Biochemist: The target is an Arm DNA-binding domain-containing protein from Gammaproteobacteria: MQKSFRFTNSSIKALPANTDTKSTELEVSDTEVIGLKCLSGRTGNKRFLLRYTFHGTKKSISIGRFPEIDVGTARQIARRHKEAIALGNDPKAERDNYRAMPTLSEFFHLTYVPFIKRHKKS

The starting antibody Fv, with VH and VL each numbered sequentially, is: VH: QVQLVQSGAEVKKPGASVKVSCKASGYTFTSYAMNWVRQAPRQGLEWMGMIYPNNGNARYAQKFKDRVTMTRDTSTSTVYMELSSLRSEDTAVYYCARFLIGPGEHYKHYWGQGTLVTVSS VL: DIVMTQTPLSLSVTPGQPASISCRSSESLLSIDGPIELYWYLHKPGQPPQLLIYLASERASGVPDRFSGSGSGTDFTLKISRVEAEDVGVYYCMQDRGLYSTFGGGTKVEIK

Structure prediction before any mutation:
Amino acid sequence: MQKSFRFTNSSIKALPANTDTKSTELEVSDTEVIGLKCLSGRTGNKRFLLRYTFHGTKKSISIGRFPEIDVGTARQIARRHKEAIALGNDPKAERDNYRAMPTLSEFFHLTYVPFIKRHKKS
Amino acid sequence: QVQLVQSGAEVKKPGASVKVSCKASGYTFTSYAMNWVRQAPRQGLEWMGMIYPNNGNARYAQKFKDRVTMTRDTSTSTVYMELSSLRSEDTAVYYCARFLIGPGEHYKHYWGQGTLVTVSS
Amino acid sequence: DIVMTQTPLSLSVTPGQPASISCRSSESLLSIDGPIELYWYLHKPGQPPQLLIYLASERASGVPDRFSGSGSGTDFTLKISRVEAEDVGVYYCMQDRGLYSTFGGGTKVEIK
Repeated sequence: MQKSFRFTNSSIKALPANTDTKSTELEVSDTEVIGLKCLSGRTGNKRFLLRYTFHGTKKSISIGRFPEIDVGTARQIARRHKEAIALGNDPKAERDNYRAMPTLSEFFHLTYVPFIKRHKKS
Repeated sequence: QVQLVQSGAEVKKPGASVKVSCKASGYTFTSYAMNWVRQAPRQGLEWMGMIYPNNGNARYAQKFKDRVTMTRDTSTSTVYMELSSLRSEDTAVYYCARFLIGPGEHYKHYWGQGTLVTVSS
Repeated sequence: DIVMTQTPLSLSVTPGQPASISCRSSESLLSIDGPIELYWYLHKPGQPPQLLIYLASERASGVPDRFSGSGSGTDFTLKISRVEAEDVGVYYCMQDRGLYSTFGGGTKVEIK
């Protein structure tokens, strides 16, 4: 099986479950958004993540589960993360900071300008 | 080179079951899902479901989920579709199909030749 | 489930004349950064369905350039610039965005 191709919802839906005993998930890579991956588990459950390098360190950030997050949405989220990386921000670190809400004031500043929710209403 | 060869036509009475086979060749059988689609003479194409041949897991269209079972035999590279509690409305040509055509930018579909199932009293 | 509605149900065309078939989805198939998972098939009598157009507008391998697909969101169109005798059959749109595929009801194309 080729593990790098242009993702479509059809191709992601068609991915087999992982049966390789040496890994927990089958991983495939999108050719359109570099770093975007889809992982297929033992049962055939599918999830997206972005693998990236930040200041010399390899990192990853989860995006969501197929089909709740389809290919188009996964790409949108991945591109938003890549925009943050290009600006010198680590999206994994920023997500972790939001989860560690130290004050109400910091909560409003951190959550009101979320790089993930820039285009959404409500 | 990719071929999907289905079992022959069948005539069934209402209430019976039918099991249609689809033998795949020309590609790695376990690498792609196999779909089942039917076409009745007066109706359009209907997607019935798909099976993952590597582990046998299947997903069924809501309309058929209570009456259809899809299985496979990896030693013979064959998938099976069994439809139970047959009605006259189930008279159709049944196709196995691989919608996604391998890696790369070219979409090619592969369809079996079709299997006519006739349900008559 | 996404319902796909095709119009017209049938079409009688003089050879060499254009034909246009519409397909409407009950939900938008559009995504900002994603493919439009809309497909067109031709089902000729006695043959399996043949893929004509994938991802709304891309011609499948071996499909003549007189076939073209267009549209976005909920409204999609298949055009045949000059209908030939070999184009007779039933045309179907299909969506494959989620867990389930759904086909349109079909459009029968006949030569006058």

Structural biologist: Every structure and binding outcome here is a computational prediction, not a measurement.

Biochemist: The first trial combines VH Y52->F, VH N55->S and VL D96->N. In CDR-H2, Y52 hydrogen-bonds to the target's K13 backbone and N55 grazes its loops. In CDR-L3, D96 bonds to target S10 and salt-bridges K13. Is this bad news for binding?

Structural biologist: Yes, predicted binding suffers badly, and the starting design remains our template. No reliable pose emerges. Losing the hydroxyl and the negative charge may release target K13, but the edits aren't separated.

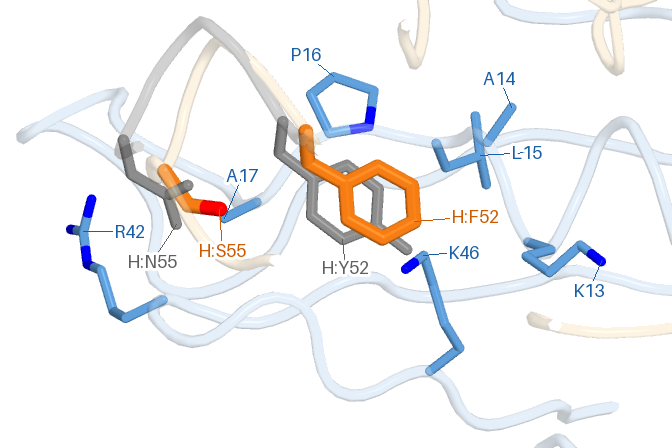
VH Y52->F and N55->S overlaid on the earlier pose, with old side chains gray, new ones orange and target residues, including K13, A17 and R42, blue. Dashes in these pictures mark polar contacts in a single prediction; some don't hold up in repeat predictions, and the text doesn't count them.

Biochemist: Consider VH N57->D, VL E37->D and VL L99->W. N57 bonds to the target backbone at T43, E37 at N9 and S10, and L99 at K13, while also touching P67. Worth it?

Structural biologist: Probably, yes. A large gain is predicted, and this becomes the template. VL W99 lies against target K13, F66 and P67, while VL D37 keeps its backbone bonds and adds a bond to N9. VH D57 now just touches target T43, whose backbone bonds to VH R59 instead. The broad indole and shorter acid plausibly fit better, though this trial can't divide the credit.

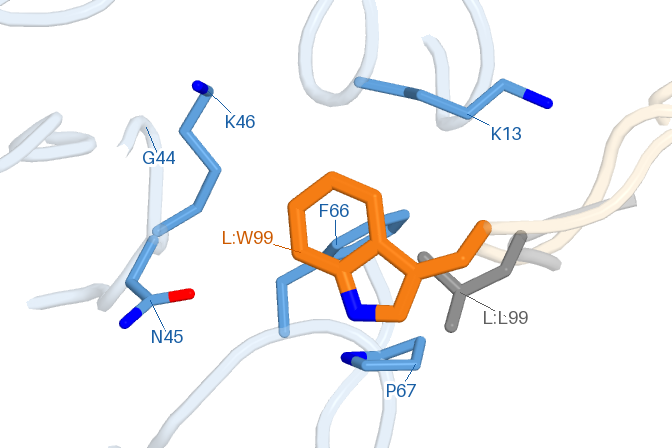
VL L99->W beside target K13, N45, F66 and P67.

Biochemist: VH M50, in CDR-H2, rests against target K13. Say whether M50->W hurts or helps.

Structural biologist: It hurts severely in the prediction, so M50 stays. No convincing complex forms, perhaps because a rigid indole can't fit where flexible methionine does.

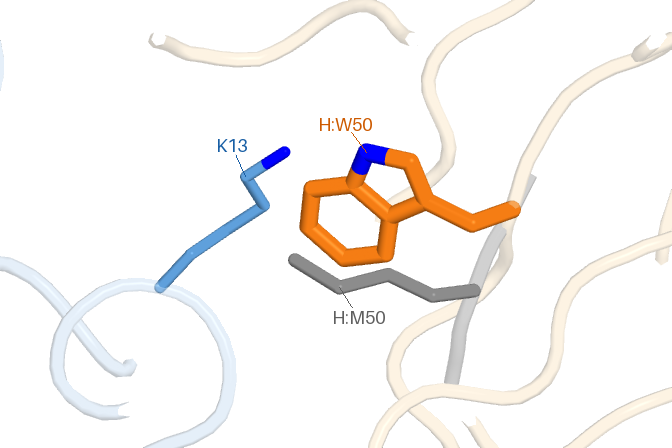
VH M50->W beside target K13.

Biochemist: Would VH M50->E, VH G102->I and VL G98->K together help or hurt? M50 touches target K13, G98 in CDR-L3 bonds to it through its own backbone, and G102 in CDR-H3 has no stable contact.

Structural biologist: Hurt, with a large predicted loss, so the template stands. The pose is uncertain. Glutamate might seem suited to a lysine, but burying its charge could be costly, as could enlarging either glycine.

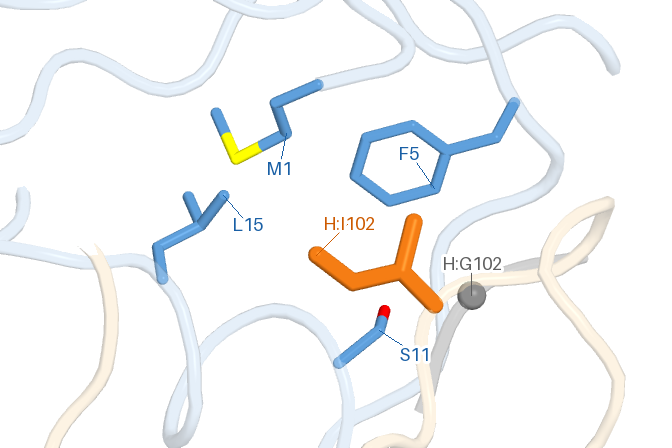
VH G102->I near target M1, F5, S11 and L15.

Biochemist: VH L100->G and E105->D in CDR-H3, plus VL L30->E in CDR-L1, change residues with no lasting target contact. I'm curious whether they leave the target bound more firmly.

Structural biologist: No, about as firmly, the prediction says, and they aren't adopted. The replacements don't engage the target either, which probably explains it.

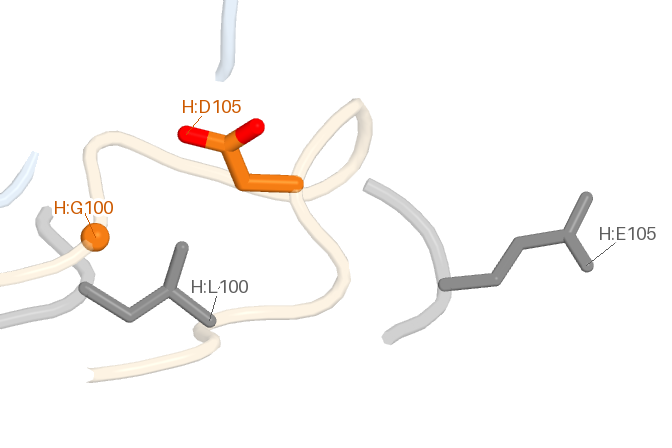
VH L100->G and E105->D, with no target residue near enough to draw.

Biochemist: VL P35, in CDR-L1, sits against target T8 and V71. Frankly, is P35->L bad news?

Structural biologist: Yes, modelled binding suffers, so proline stays. Leucine keeps target V71 but loses T8. Although VL D33 gains contacts with target G72 and R75, VL D37 loses its bonds to the N9 and S10 backbone, and VH D57 leaves T43. Proline's rigidity may hold the loop in register.

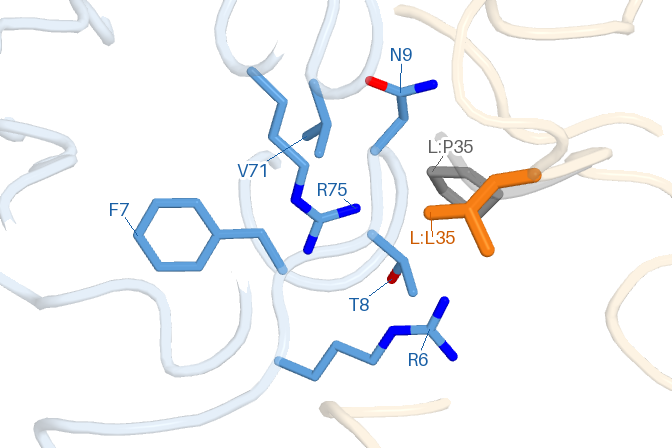
VL P35->L near target T8, N9, V71 and R75.

Biochemist: I'm thinking about VH Y52->I. The tyrosine bonds to the target's K13 backbone and contacts L15, P16 and G44. Worth it?

Structural biologist: Probably not; binding is predicted to fall steeply, and Y52 stays. There's no dependable pose. Isoleucine lacks both ring and hydroxyl, so it presumably can't span this site.

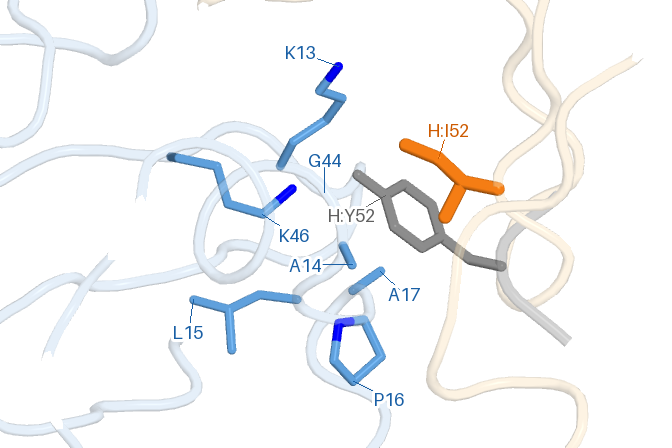
VH Y52->I among target K13, L15, P16 and G44.

Biochemist: VH L100->G and VL L30->E return, now with VL R97->K in CDR-L3. Only R97 has a steady partner, salt-bridging target D70. Say whether this hurts or helps.

Structural biologist: It helps predicted binding, and all three enter the template. VL K97 keeps the bridge. VH I101 gains target F5 and VL W99 gains N45, while VH P103 loses its hold on Q2. The loops may settle differently. The earlier neutral trial hints that lysine matters, but it included VH E105->D, so the comparison isn't clean.

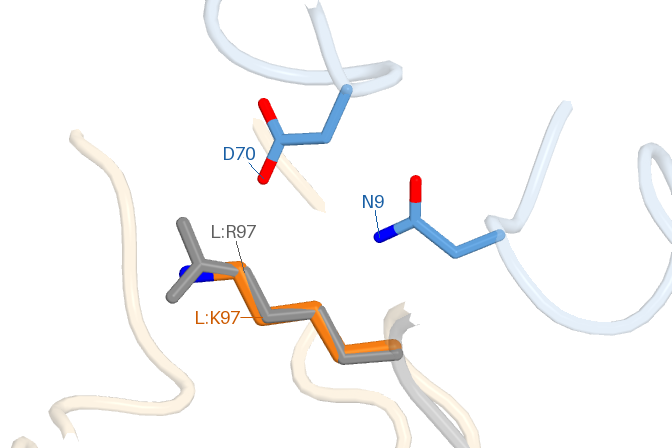
VL R97->K beside target N9 and D70.

Biochemist: VL L55, in CDR-L2, leans on target T8. Would L55->Y help or hurt the interaction?

Structural biologist: Hurt, heavily, by prediction, so leucine stays. The binder can't be placed with confidence; tyrosine may be too bulky beside target T8.

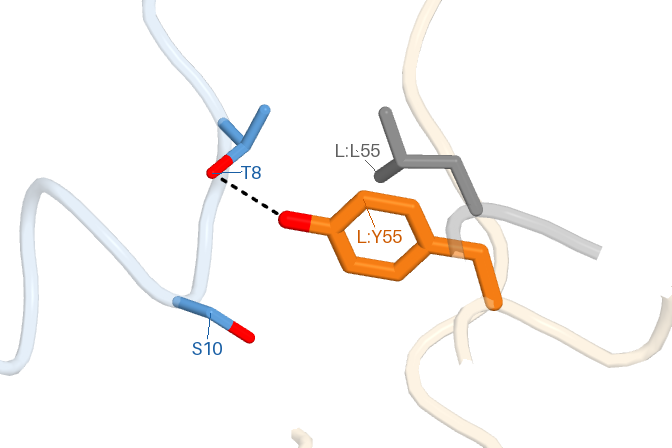
VL L55->Y beside target T8 and S10.

Biochemist: VL W99 contacts target K13, N45, F66 and P67, and its backbone bonds to K13. Does the reversal W99->L hold the target more firmly than the template does?

Structural biologist: No, far less firmly in the model, so W99 stays. Leucine retains only target P67. VH Y52 also loses target G44 and K46, and VH N55 loses its bond to R42. This isolates tryptophan's value, suggesting that its broad face also steadies the neighbouring VH contacts.

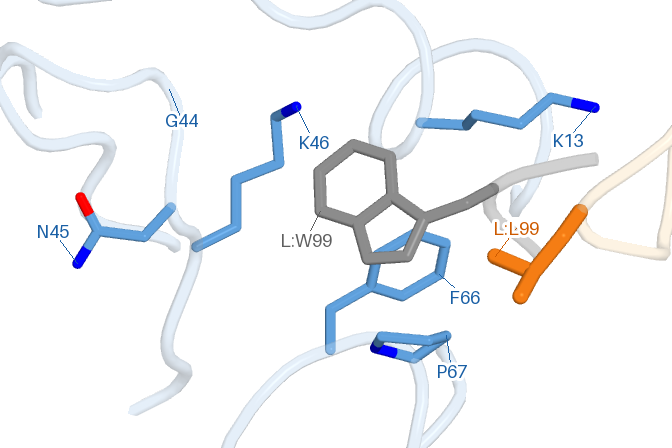
VL W99->L near target K13, N45, F66 and P67.

Biochemist: VL D37->E, K97->R and W99->L all restore starting residues. At present these positions hold the target at N9 and S10, at D70, and around K13 and F66, respectively. Bad news for binding?

Structural biologist: Yes, computed binding suffers greatly, and the template is unchanged. No trustworthy pose remains. Losing tryptophan could be enough, so this says little about the other two.

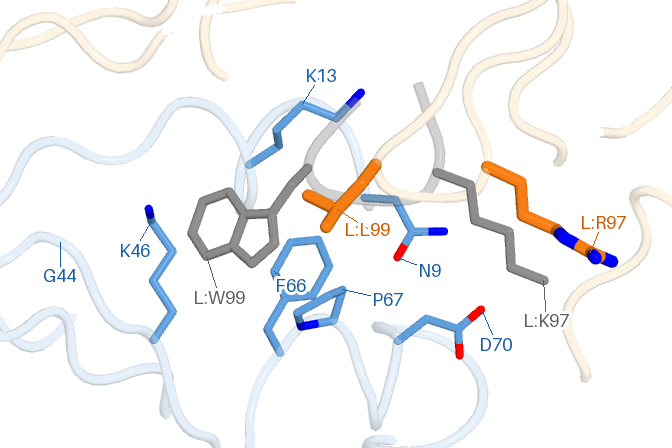
VL W99->L and K97->R near target K13, F66, P67 and D70.

Biochemist: What about VH Y52->F, VH P103->H and VL G34->T? Y52 bonds to target K46 and the K13 backbone. P103 only brushes target Q2, and G34 skims G72 and R75. Worth making?

Structural biologist: Probably not; a sharp drop is predicted, so none is kept. The pose is unresolved. Every variant lacking the VH Y52 hydroxyl fares poorly, which suggests it matters, but phenylalanine is never tried alone.

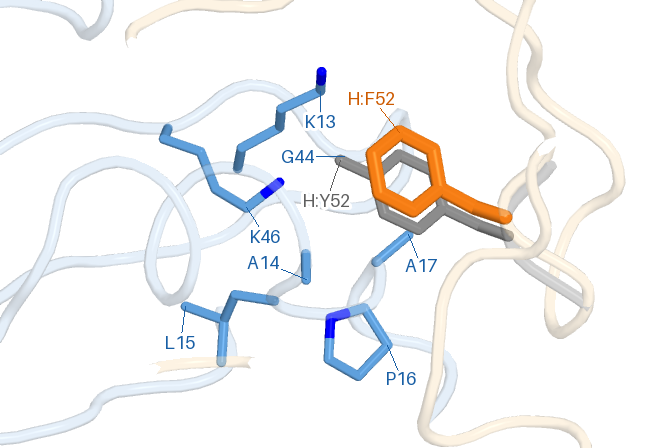
VH Y52->F among target K13, L15, P16 and K46.

Biochemist: VH K108, in CDR-H3, makes no persistent target contact. Say whether K108->E hurts or helps.

Structural biologist: It helps, according to the prediction, and joins the template. Glutamate has no steady partner either, so contacts don't explain the gain. A more negative binder might suit this lysine- and arginine-rich target.

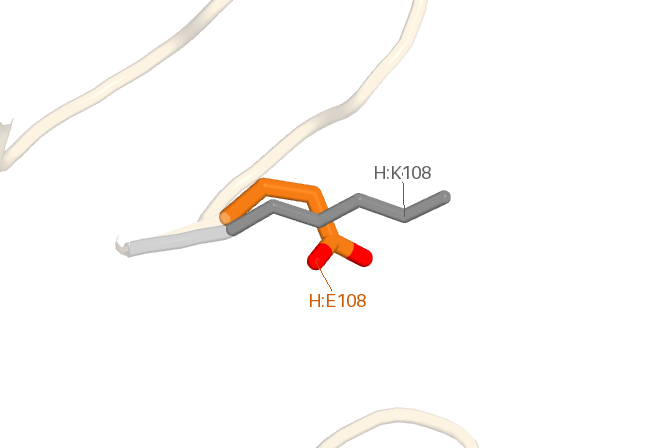
VH K108->E, with no target residue within drawing range.

Biochemist: Would VL G34->E, D37->Q and W99->Q help or hurt? G34 lightly touches target G72 and R75, D37 bonds to N9 and S10, and W99 covers K13, N45, F66 and P67.

Structural biologist: Hurt, with much weaker binding expected, so the template holds. No clear pose is found. Glutamine probably can't replace the indole's surface, though the two CDR-L1 edits may contribute.

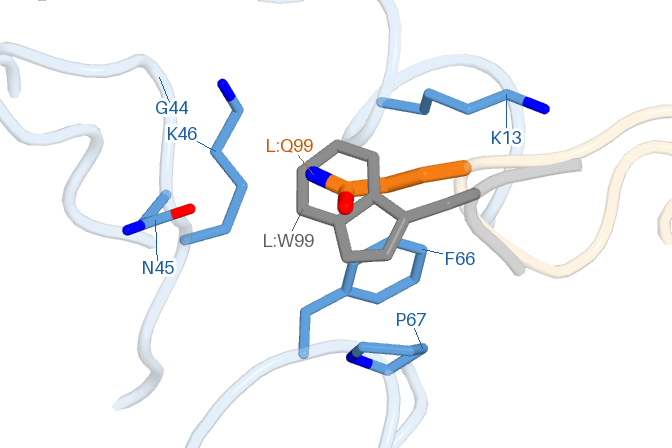
VL W99->Q overlaid on the earlier pose, near target K13, N45, F66 and P67.

Biochemist: Which design is best overall?

Structural biologist: The one carrying VH N57->D, L100->G and K108->E with VL L30->E, E37->D, R97->K and L99->W. It has a confidently modelled interface and is predicted to bind far better than the start: VH: QVQLVQSGAEVKKPGASVKVSCKASGYTFTSYAMNWVRQAPRQGLEWMGMIYPNNGDARYAQKFKDRVTMTRDTSTSTVYMELSSLRSEDTAVYYCARFGIGPGEHYEHYWGQGTLVTVSS VL: DIVMTQTPLSLSVTPGQPASISCRSSESLESIDGPIDLYWYLHKPGQPPQLLIYLASERASGVPDRFSGSGSGTDFTLKISRVEAEDVGVYYCMQDKGWYSTFGGGTKVEIK

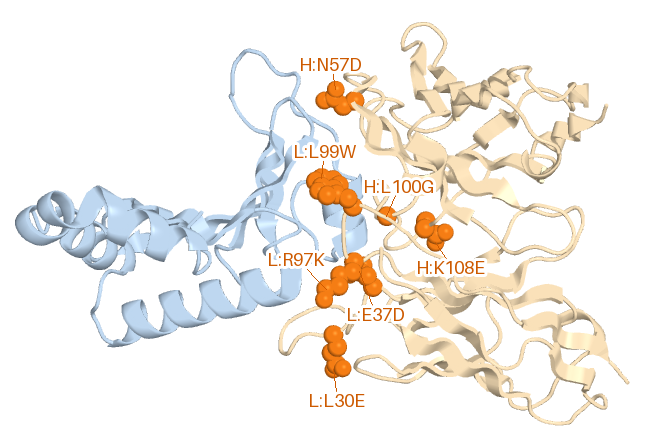
The whole final complex, with the target pale blue, the binder pale orange and side chains that differ from the start as orange spheres.

Biochemist: So what does this target want from a binder?

Structural biologist: The predictions favor surrounding target K13 with an acid at VL 96, a flexible hydrophobic methionine at VH 50, a hydrogen-bonding tyrosine at VH 52 and a tryptophan at VL 99 that also covers target F66 and P67. Single edits support the last three.

Around target T8, they favor proline at VL 35 and leucine at VL 55. Aspartate at VL 37 for the target's N9 and S10 backbone, and lysine at VL 97 for target D70, also appear suitable, though that evidence comes from combined edits. Away from direct contact, glutamate is preferred to lysine at VH 108.

They argue against large aromatics at VH 50 or VL 55, loosening CDR-L1 by replacing its proline with leucine, and trading the rings at VH 52 or VL 99 for smaller aliphatic side chains.